Biochemist: A glutamine near the target's C terminus sits ringed by the antibody's aromatic side chains. The target is putative pterin-4-alpha-carbinolamine dehydratase 1 from Gloeobacter violaceus: MNLTEQRCTACRPDAPRVGAAEIAELHPQIPAWRIVEIEGTPRLERQFRLRDFREAIAFTVRVGEEAEAEGHHPALLTEWGSVKVSWWTHAIAGLHRNDFVMAAKTDAIAAQVGAV

The starting Fv is: VH: EVQLLESGGGLVQPGGSLRLSCAASGFTISDYLTSWVRQAPGKGLEWVSSISAKEGSTYYADSVKGRFTISRDNSKNTLYLQMNSLRAEDTAVYYCARDSFPVLTDFNPFHVWGQGTTVTVSS VL: QAVLTQPASLSASPGASASLTCTLRSGISVGYKEIYWYQQKPGSPPQYLLRYLLEFVKQQGSGVPSRFSGSKDASANAGILLISGLQSEDEADYYCMIFHRYTFVFGGGTKLTVL

Modelled complex:
């Protein structure tokens, strides 16, 4: 099932986190993303390289617009030549299918605008 | 000198097929986002399809999905557009285009253009 | 409803200014959109002019005169291409373009006539 064609869904506070079997199904579609644990919370994380700060801001805005359209929002760390994007679902303190959907959409944006 | 040269246009009947080529020189085609953009007679520009640098992810306008296939052959430094199930509304000049990355500081997906090749779909 | 709407034509005198609009469809905010502008002269492929997202995130194309500039009108939900000090060589078709929903979308174009 192609993640980039999916929409984010409402996430109830009692929704289960994605399990190992679902991760194994979804992660191959977003292989450049690492699952990192920060303060006990697993997150999908990827750093994108851009030419300078202006391009990094432009990429940040592109991801932000998609986040607004889907109603699911990331952490965005913008530096000169770099944007680090983190997806997780606050309501469950971990990973939901929405995070994988948004990671795939982030990758699609990056591929079309030349962020690596 | 950076150049893009399209070929393969012609007259084809509705329902027919045609393959366009875009020969790249002065740069390595797989290092850039490359695209097809078309312009119907007397009309504006319409993006058709793109293929990303390196990984070669493909993207299509809704009007051509399932009928057109973008590809490239890195050994020939050439971009292709396979057009199937052609319709009268596909009649246009087809341009290939390349983005500005990594040569310029700013992203522009249609920075370098070819001169175009004409496709006419008519009974 | 078209994603981007441009007036079909615009006329202005040499030395005057022309303001070319690119209006985004309801539901798409110009505030998030980087607006790209292209010029096309008869018999030629388009040429990149400039892009505008914010005053500190914008870029003029190489060799494009400073009399070309970009901006936005948030109340009209539109990108703006301003051409000041119009010259006869500015007579051309002008297209706006945005990246939207993983696609590139062009406006219908404006034919600028310099009389």
């Amino acid at each position: 099932m192609n993640l980039t064609e999916q929409r984010c869904t409402a996430c109830r506070p009692d929704a289960p986190r994605v399990g190992a079997a679902e991760i194994a199904e979804l992660h191959p579609q977003i292989p450049a993303w690492r699952i990192v644990e920060i303060e006990g919370t697993p997150r999908l994380e990827r750093q994108f390289r851009l030419r300078d700060f202006r391009e990094a801001i432009a990429f940040t805005v592109r991801v932000g617009e998609e986040a607004e359209a889907e109603g699911h929002h990331p952490a965005l760390l913008t530096e000169w030549g770099s944007v680090k994007v983190s997806w997780w679902t606050h309501a469950i303190a971990g990973l939901h299918r929405n995070d994988f959907v948004m990671a795939a959409k982030t990758d699609a944006i990056a591929a079309q605008v030349g962020a690596v | 000198e950076v150049q893009l040269l399209e070929s393969g246009g012609g007259l084809v009947q509705p329902g027919g097929s045609l393959r366009l080529s875009c020969a790249a020189s002065g740069f390595t085609i797989s290092d850039y986002l490359t695209s097809w953009v078309r312009q119907a007679p007397g009309k504006g520009l319409e993006w058709v399809s793109s293929i990303s640098a390196k990984e070669g992810s493909t993207y299509y306008a809704d009007s051509v999905k399932g009928r057109f296939t973008i590809s490239r052959d890195n050994s020939k430094n050439t971009l292709y557009l396979q057009m199937n199930s052609l319709r009268a509304e596909d009649t246009a000049v087809y341009y290939c285009a390349r983005d500005s990355f990594p040569v310029l500081t700013d992203f522009n997906p249609f920075h370098v253009w070819g001169q175009g090749t004409t496709v006419t779909v008519s009974s | 409803q078209a994603v981007l709407t441009q007036p079909a034509s615009l006329s202005a005198s040499p030395g005057a200014s022309a303001s070319l609009t690119c209006t985004l469809r309801s539901g798409i905010s110009v505030g998030y959109k980087e607006i790209y502008w292209y010029q096309q002269k008869p018999g030629s492929p388009p040429q990149y002019l400039l892009r505008y997202l914010l005053e500190f995130v914008k870029q003029q194309g190489s060799g494009v005169p400073s009399r070309f500039s970009g901006s936005k009108d948030a109340s009209a939900n539109a990108g703006i291409l301003l051409i000041s000090g119009l010259q006869s060589e500015d007579e051309a078709d002008y297209y706006c373009m945005i990246f939207h929903r993983y696609t590139f979308v062009f406006g219908g174009g404006t034919k600028l006539t310099v009389l």

Structural biologist: All structures and binding effects here are predicted, not measured. Numbering is sequential along each chain; antibody residues carry VH or VL, and the rest, like that glutamine, Q112, are the target's.

Biochemist: What does VL F56M do?

Structural biologist: The phenylalanine residue makes a backbone hydrogen bond with R54. Predicted affinity falls. Methionine cannot be placed reliably, leaving the cause unclear.

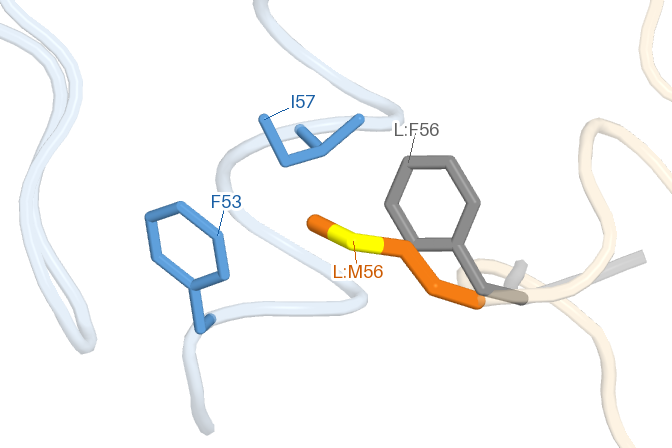
VL F56M near F53 and I57, with the old side chain gray, the new orange and target residues blue. Each close-up shows one of several predicted models, with close polar atoms joined by dashes; only those that persist from model to model count as bonds in the text.

Biochemist: And VH D106G, in CDR-H3?

Structural biologist: The aspartate lies close to E55, another acid. Predicted affinity rises, making this the incumbent. Glycine only grazes target R51 and E55, so relief of repulsion is the likely reason.

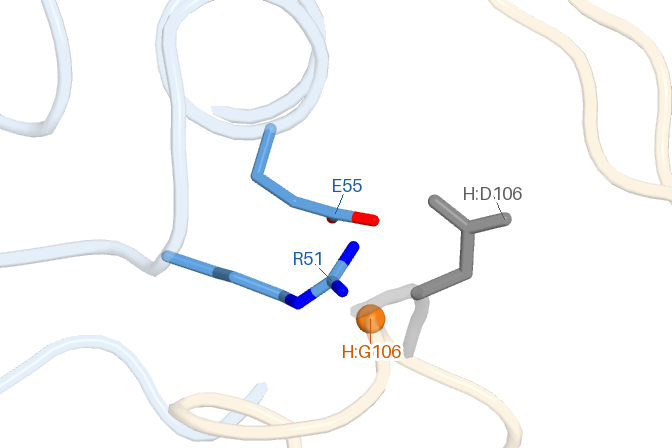
VH D106G beside target R51 and E55.

Biochemist: What about VH T105E, VH F107Y and VL Y102L together?

Structural biologist: The threonine grazes target R51, the phenylalanine meets Q112 and V113, and the tyrosine hydrogen-bonds to E66 while covering K105, A108 and I109. This is predicted to bind far better and becomes the incumbent. VH E105 still grazes R51, VH Y107 meets R62 and V113, and VL L102 rests on A108 and I109. Leucine may suit that nonpolar patch, but no substitution is isolated.

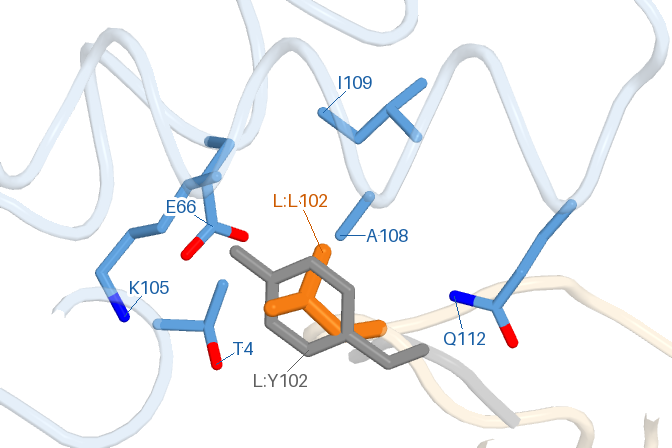
VL Y102L among E66, K105, A108 and I109.

Biochemist: VH Y107D with VL F104Y?

Structural biologist: VH Y107 lies against R62 and V113, with a backbone bond to E55; VL F104 touches Q112. Predicted affinity falls sharply. Aspartate makes no lasting contact, probably costing more than the new tyrosine's hydrogen bond to the Q112 backbone repays.

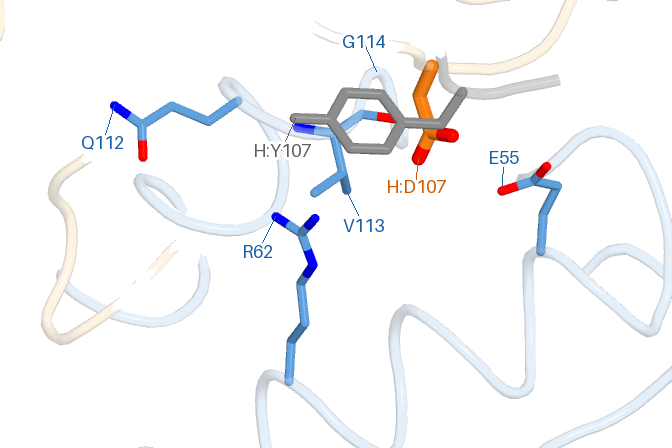
VH Y107D near E55, R62 and V113.

Biochemist: How do VH Y59Q, VL K33Y and VL F56W fare?

Structural biologist: The tyrosine covers A108, A111 and Q112, the lysine pairs with E65, and the phenylalanine skims R54 and I57. The variant is predicted to bind much worse. Tryptophan gains packing against F53 and I57, but glutamine hardly reaches the helix, and the E65 salt bridge goes, as does that between VL E34 and R62. Those losses plausibly dominate.

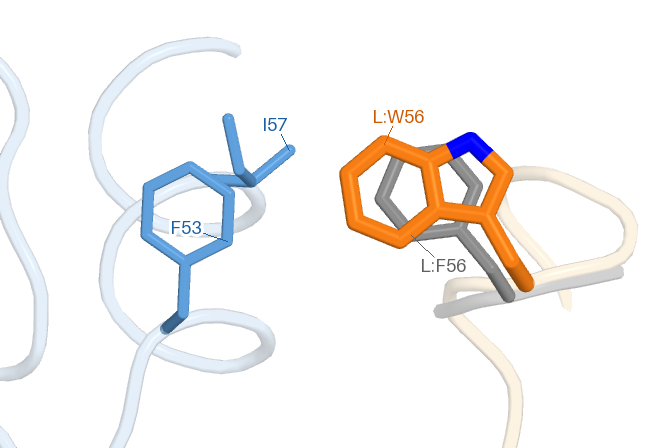
VL F56W beside F53 and I57.

Biochemist: And VH V103L with VH Y107F?

Structural biologist: The valine just brushes target R51; the tyrosine meets R62 and V113. Predicted affinity rises, and both substitutions join the incumbent. Leucine reaches L50 and V116, while the restored phenylalanine adds Q112. Extra nonpolar packing probably helps, though either change could be responsible.

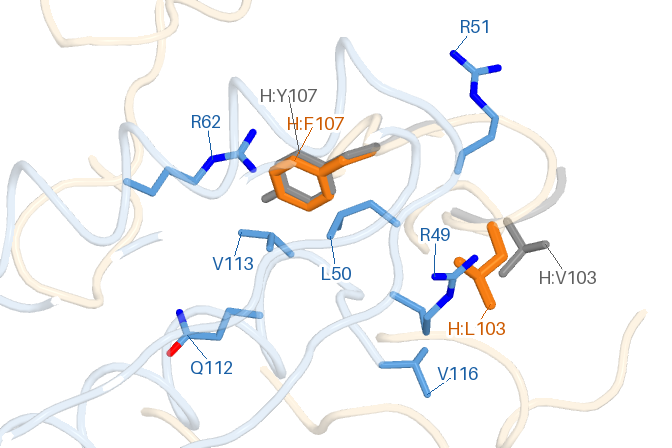
VH Y107F and VH V103L with L50, R62, Q112, V113 and V116.

Biochemist: What happens with VL R51W and VL L102W?

Structural biologist: The framework arginine forms a salt bridge with E55, and the leucine sits on K105, A108 and I109. There is a large fall in predicted affinity. VL W51 leans on R54 but cannot pair with E55; VL W102 keeps the patch but loses a backbone bond to Q112. Added bulk seems a poor trade for those polar links.

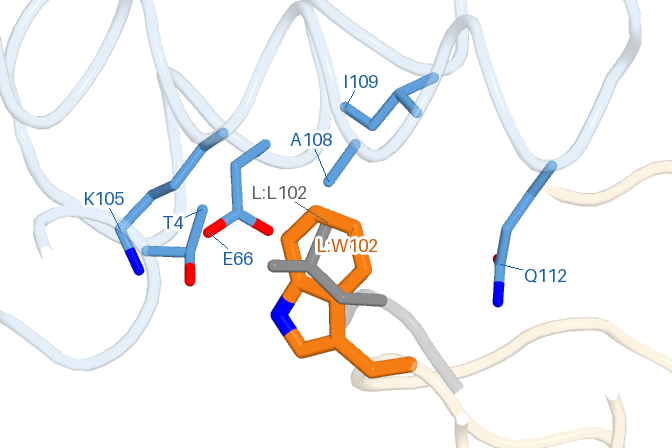
VL L102W near K105, A108, I109 and Q112.

Biochemist: Take VH S52V, VH E105W and VL R101V.

Structural biologist: The serine touches A111, the glutamate skims target R51, and the arginine bridges to E66 and E70. Predicted affinity falls steeply. VH V52 adds Q112 and tryptophan stays peripheral, while VL V101 holds no contact. Losing the charge pairs is a likely cost.

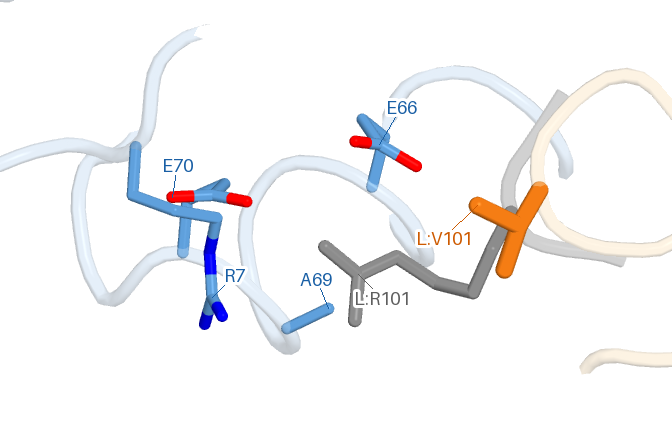
VL R101V with R7, E66, A69 and E70.

Biochemist: What if VL L102W comes with VL I28H?

Structural biologist: The leucine occupies its helical patch, and the isoleucine grazes E65. This pair is predicted to bind worse. Histidine finds no steady partner, and tryptophan trades I109 for T4. Both variants carrying this tryptophan lose, suggesting it is too large, though it never appears alone.

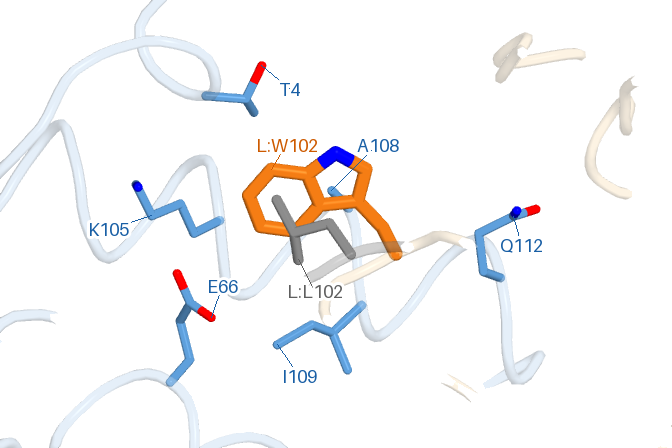
VL L102W near T4, K105, A108 and I109.

Biochemist: And the round with VH E105P, VH F107Y and VL T103G?

Structural biologist: The glutamate skims target R51, the phenylalanine contacts R62, Q112 and V113, and the threonine has no stable partner. Predicted affinity falls a long way. Proline presses against R51, glycine grazes Q112, and tyrosine bonds to the Q112 backbone, losing the backbone link to E55. That tyrosine featured in an earlier improvement, so proline or glycine may be reshaping the loops.

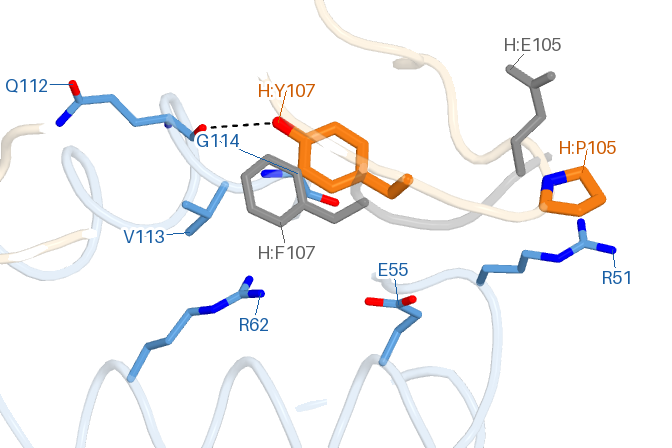
VH F107Y and VH E105P with target R51, E55, R62 and Q112.

Biochemist: How about VH G106K, VL Y32K and VL R51K?

Structural biologist: The glycine lightly touches target R51 and E55, the tyrosine skims V61 and E65, and the arginine pairs with E55. The combination is predicted to bind far worse. VL K51 preserves the bridge and the other lysines add little, but VH F107 loses E55, R62 and Q112. Perhaps replacing the adjacent glycine displaces it.

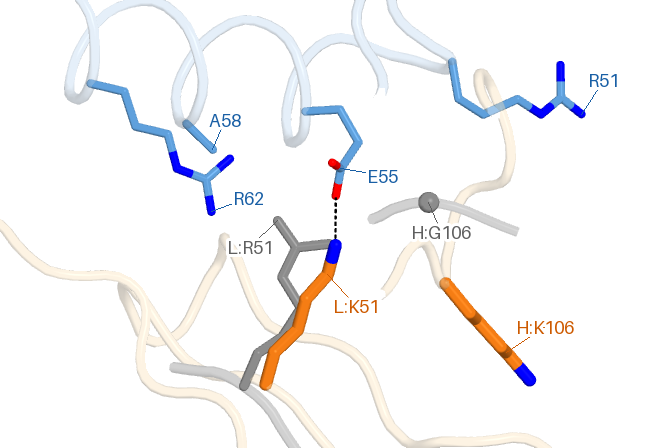
VL R51K and VH G106K near target R51, E55, A58 and R62.

Biochemist: VL L53Q alone?

Structural biologist: The leucine lies on A58 and V61. Predicted affinity falls. Glutamine scarcely touches either, and its polar amide presumably suits this hydrophobic spot poorly.

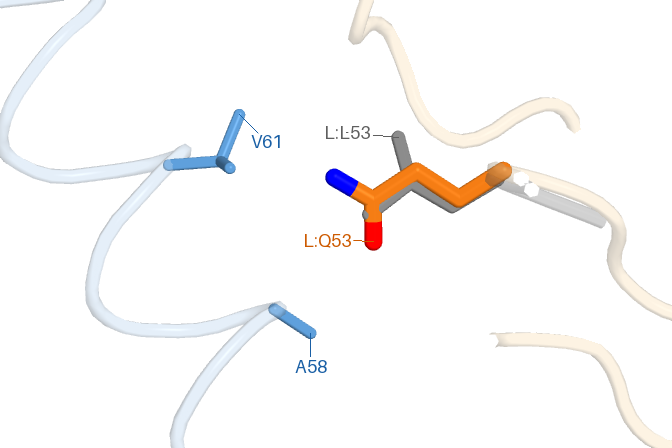
VL L53Q beside A58 and V61.

Biochemist: What does VH D99E do?

Structural biologist: The aspartate only brushes Q112. With glutamate, the Fv is predicted to bind worse. The longer acid grazes G114, and VH F107 exchanges R62 for G114, hinting at an indirect disturbance of CDR-H3.

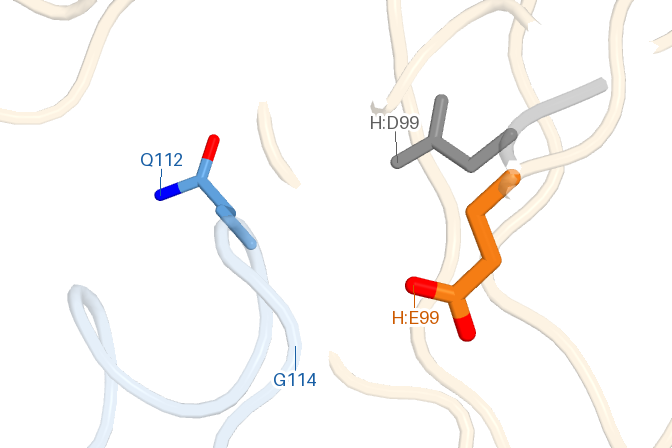
VH D99E near Q112 and G114.

Biochemist: And VH L33Y, VH Y59R and VL R101I?

Structural biologist: The leucine touches Q112, the tyrosine spans A108, A111 and Q112, and the arginine pairs with E66 and E70. Predicted affinity falls heavily. VH Y33 gains a hydrogen bond to Q112, but VH R59 loses hold of the helix and VL I101 merely grazes E66. The lost packing and salt bridges probably outweigh the gain.

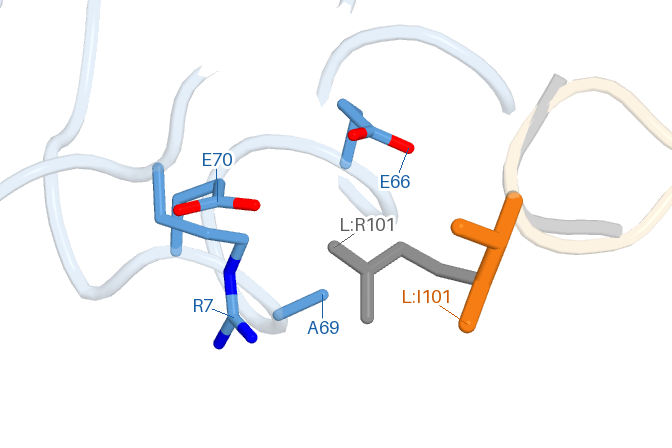
VL R101I with R7, E66, A69 and E70.

Biochemist: What about VH L104I?

Structural biologist: The leucine has only glancing contact with target R51. Predicted affinity is essentially unchanged, so the incumbent stays. Isoleucine touches just as lightly, which may be why branching matters little.

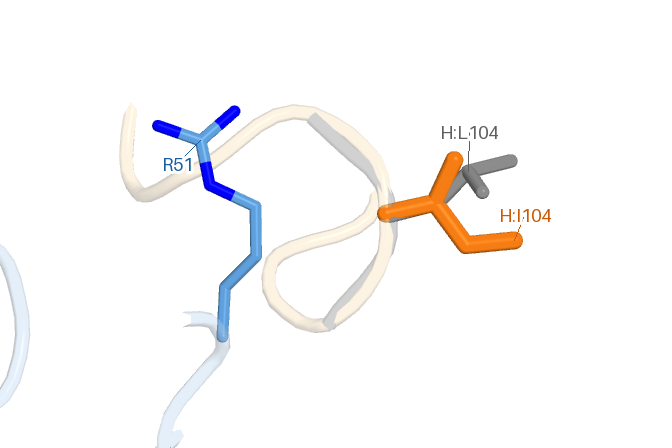
VH L104I beside target R51.

Biochemist: And VH E105D?

Structural biologist: The glutamate also skims target R51. Predicted binding holds about level, and the incumbent is kept. Aspartate retains the charge and the faint contact, so the shortening seems unimportant.

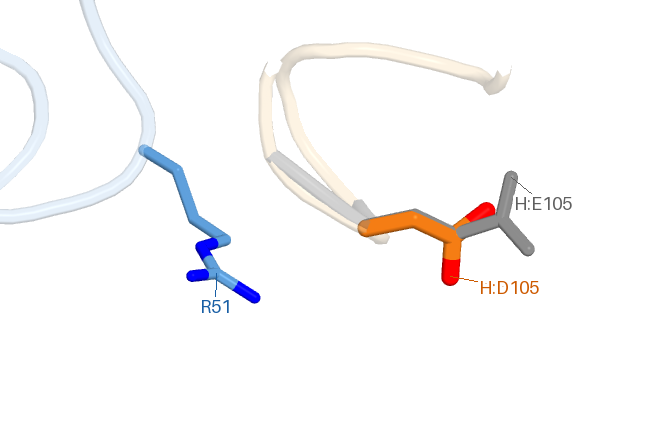
VH E105D beside target R51.

Biochemist: Which design comes out best?

Structural biologist: The one carrying VH V103L, VH T105E, VH D106G and VL Y102L, predicted to bind far better than the start: VH: EVQLLESGGGLVQPGGSLRLSCAASGFTISDYLTSWVRQAPGKGLEWVSSISAKEGSTYYADSVKGRFTISRDNSKNTLYLQMNSLRAEDTAVYYCARDSFPLLEGFNPFHVWGQGTTVTVSS VL: QAVLTQPASLSASPGASASLTCTLRSGISVGYKEIYWYQQKPGSPPQYLLRYLLEFVKQQGSGVPSRFSGSKDASANAGILLISGLQSEDEADYYCMIFHRLTFVFGGGTKLTVL

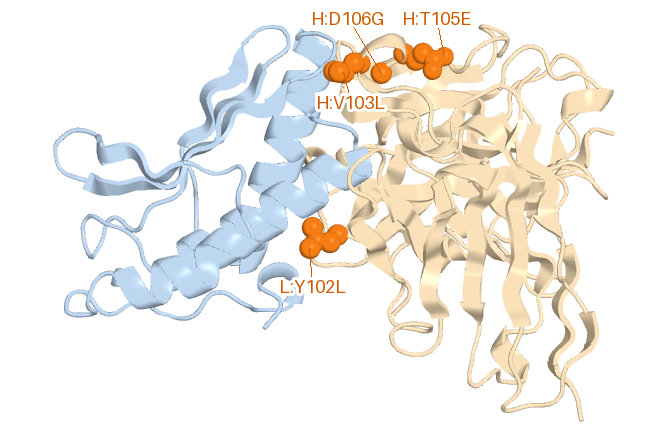
The final complex, with the target pale blue, the binder pale orange and side chains differing from the start as orange spheres.

Biochemist: So what does this target want from a binder?

Structural biologist: The predictions favor aromatic and aliphatic packing around the Q112 helix, from VH Y59, VH F107, VL F99, VL L102 and VL F104. They also favor VL L53 on A58 and V61, and possibly VH L103 reaching L50 and V116. Charges are best matched: VL R51 to E55, VL K33 to E65, VL E34 to R62, and VL R101 to E66 and E70. Near E55, small, neutral VH G106 is preferred, while VH positions 104 and 105 tolerate conservative swaps.

They disfavor an acid at VH 106, a longer acid at VH 99 and a polar amide at VL 53. With less certainty, since those substitutions come in groups, they argue against removing the rings at VH 59 and 107, breaking the salt bridges, or putting tryptophan at VL 102.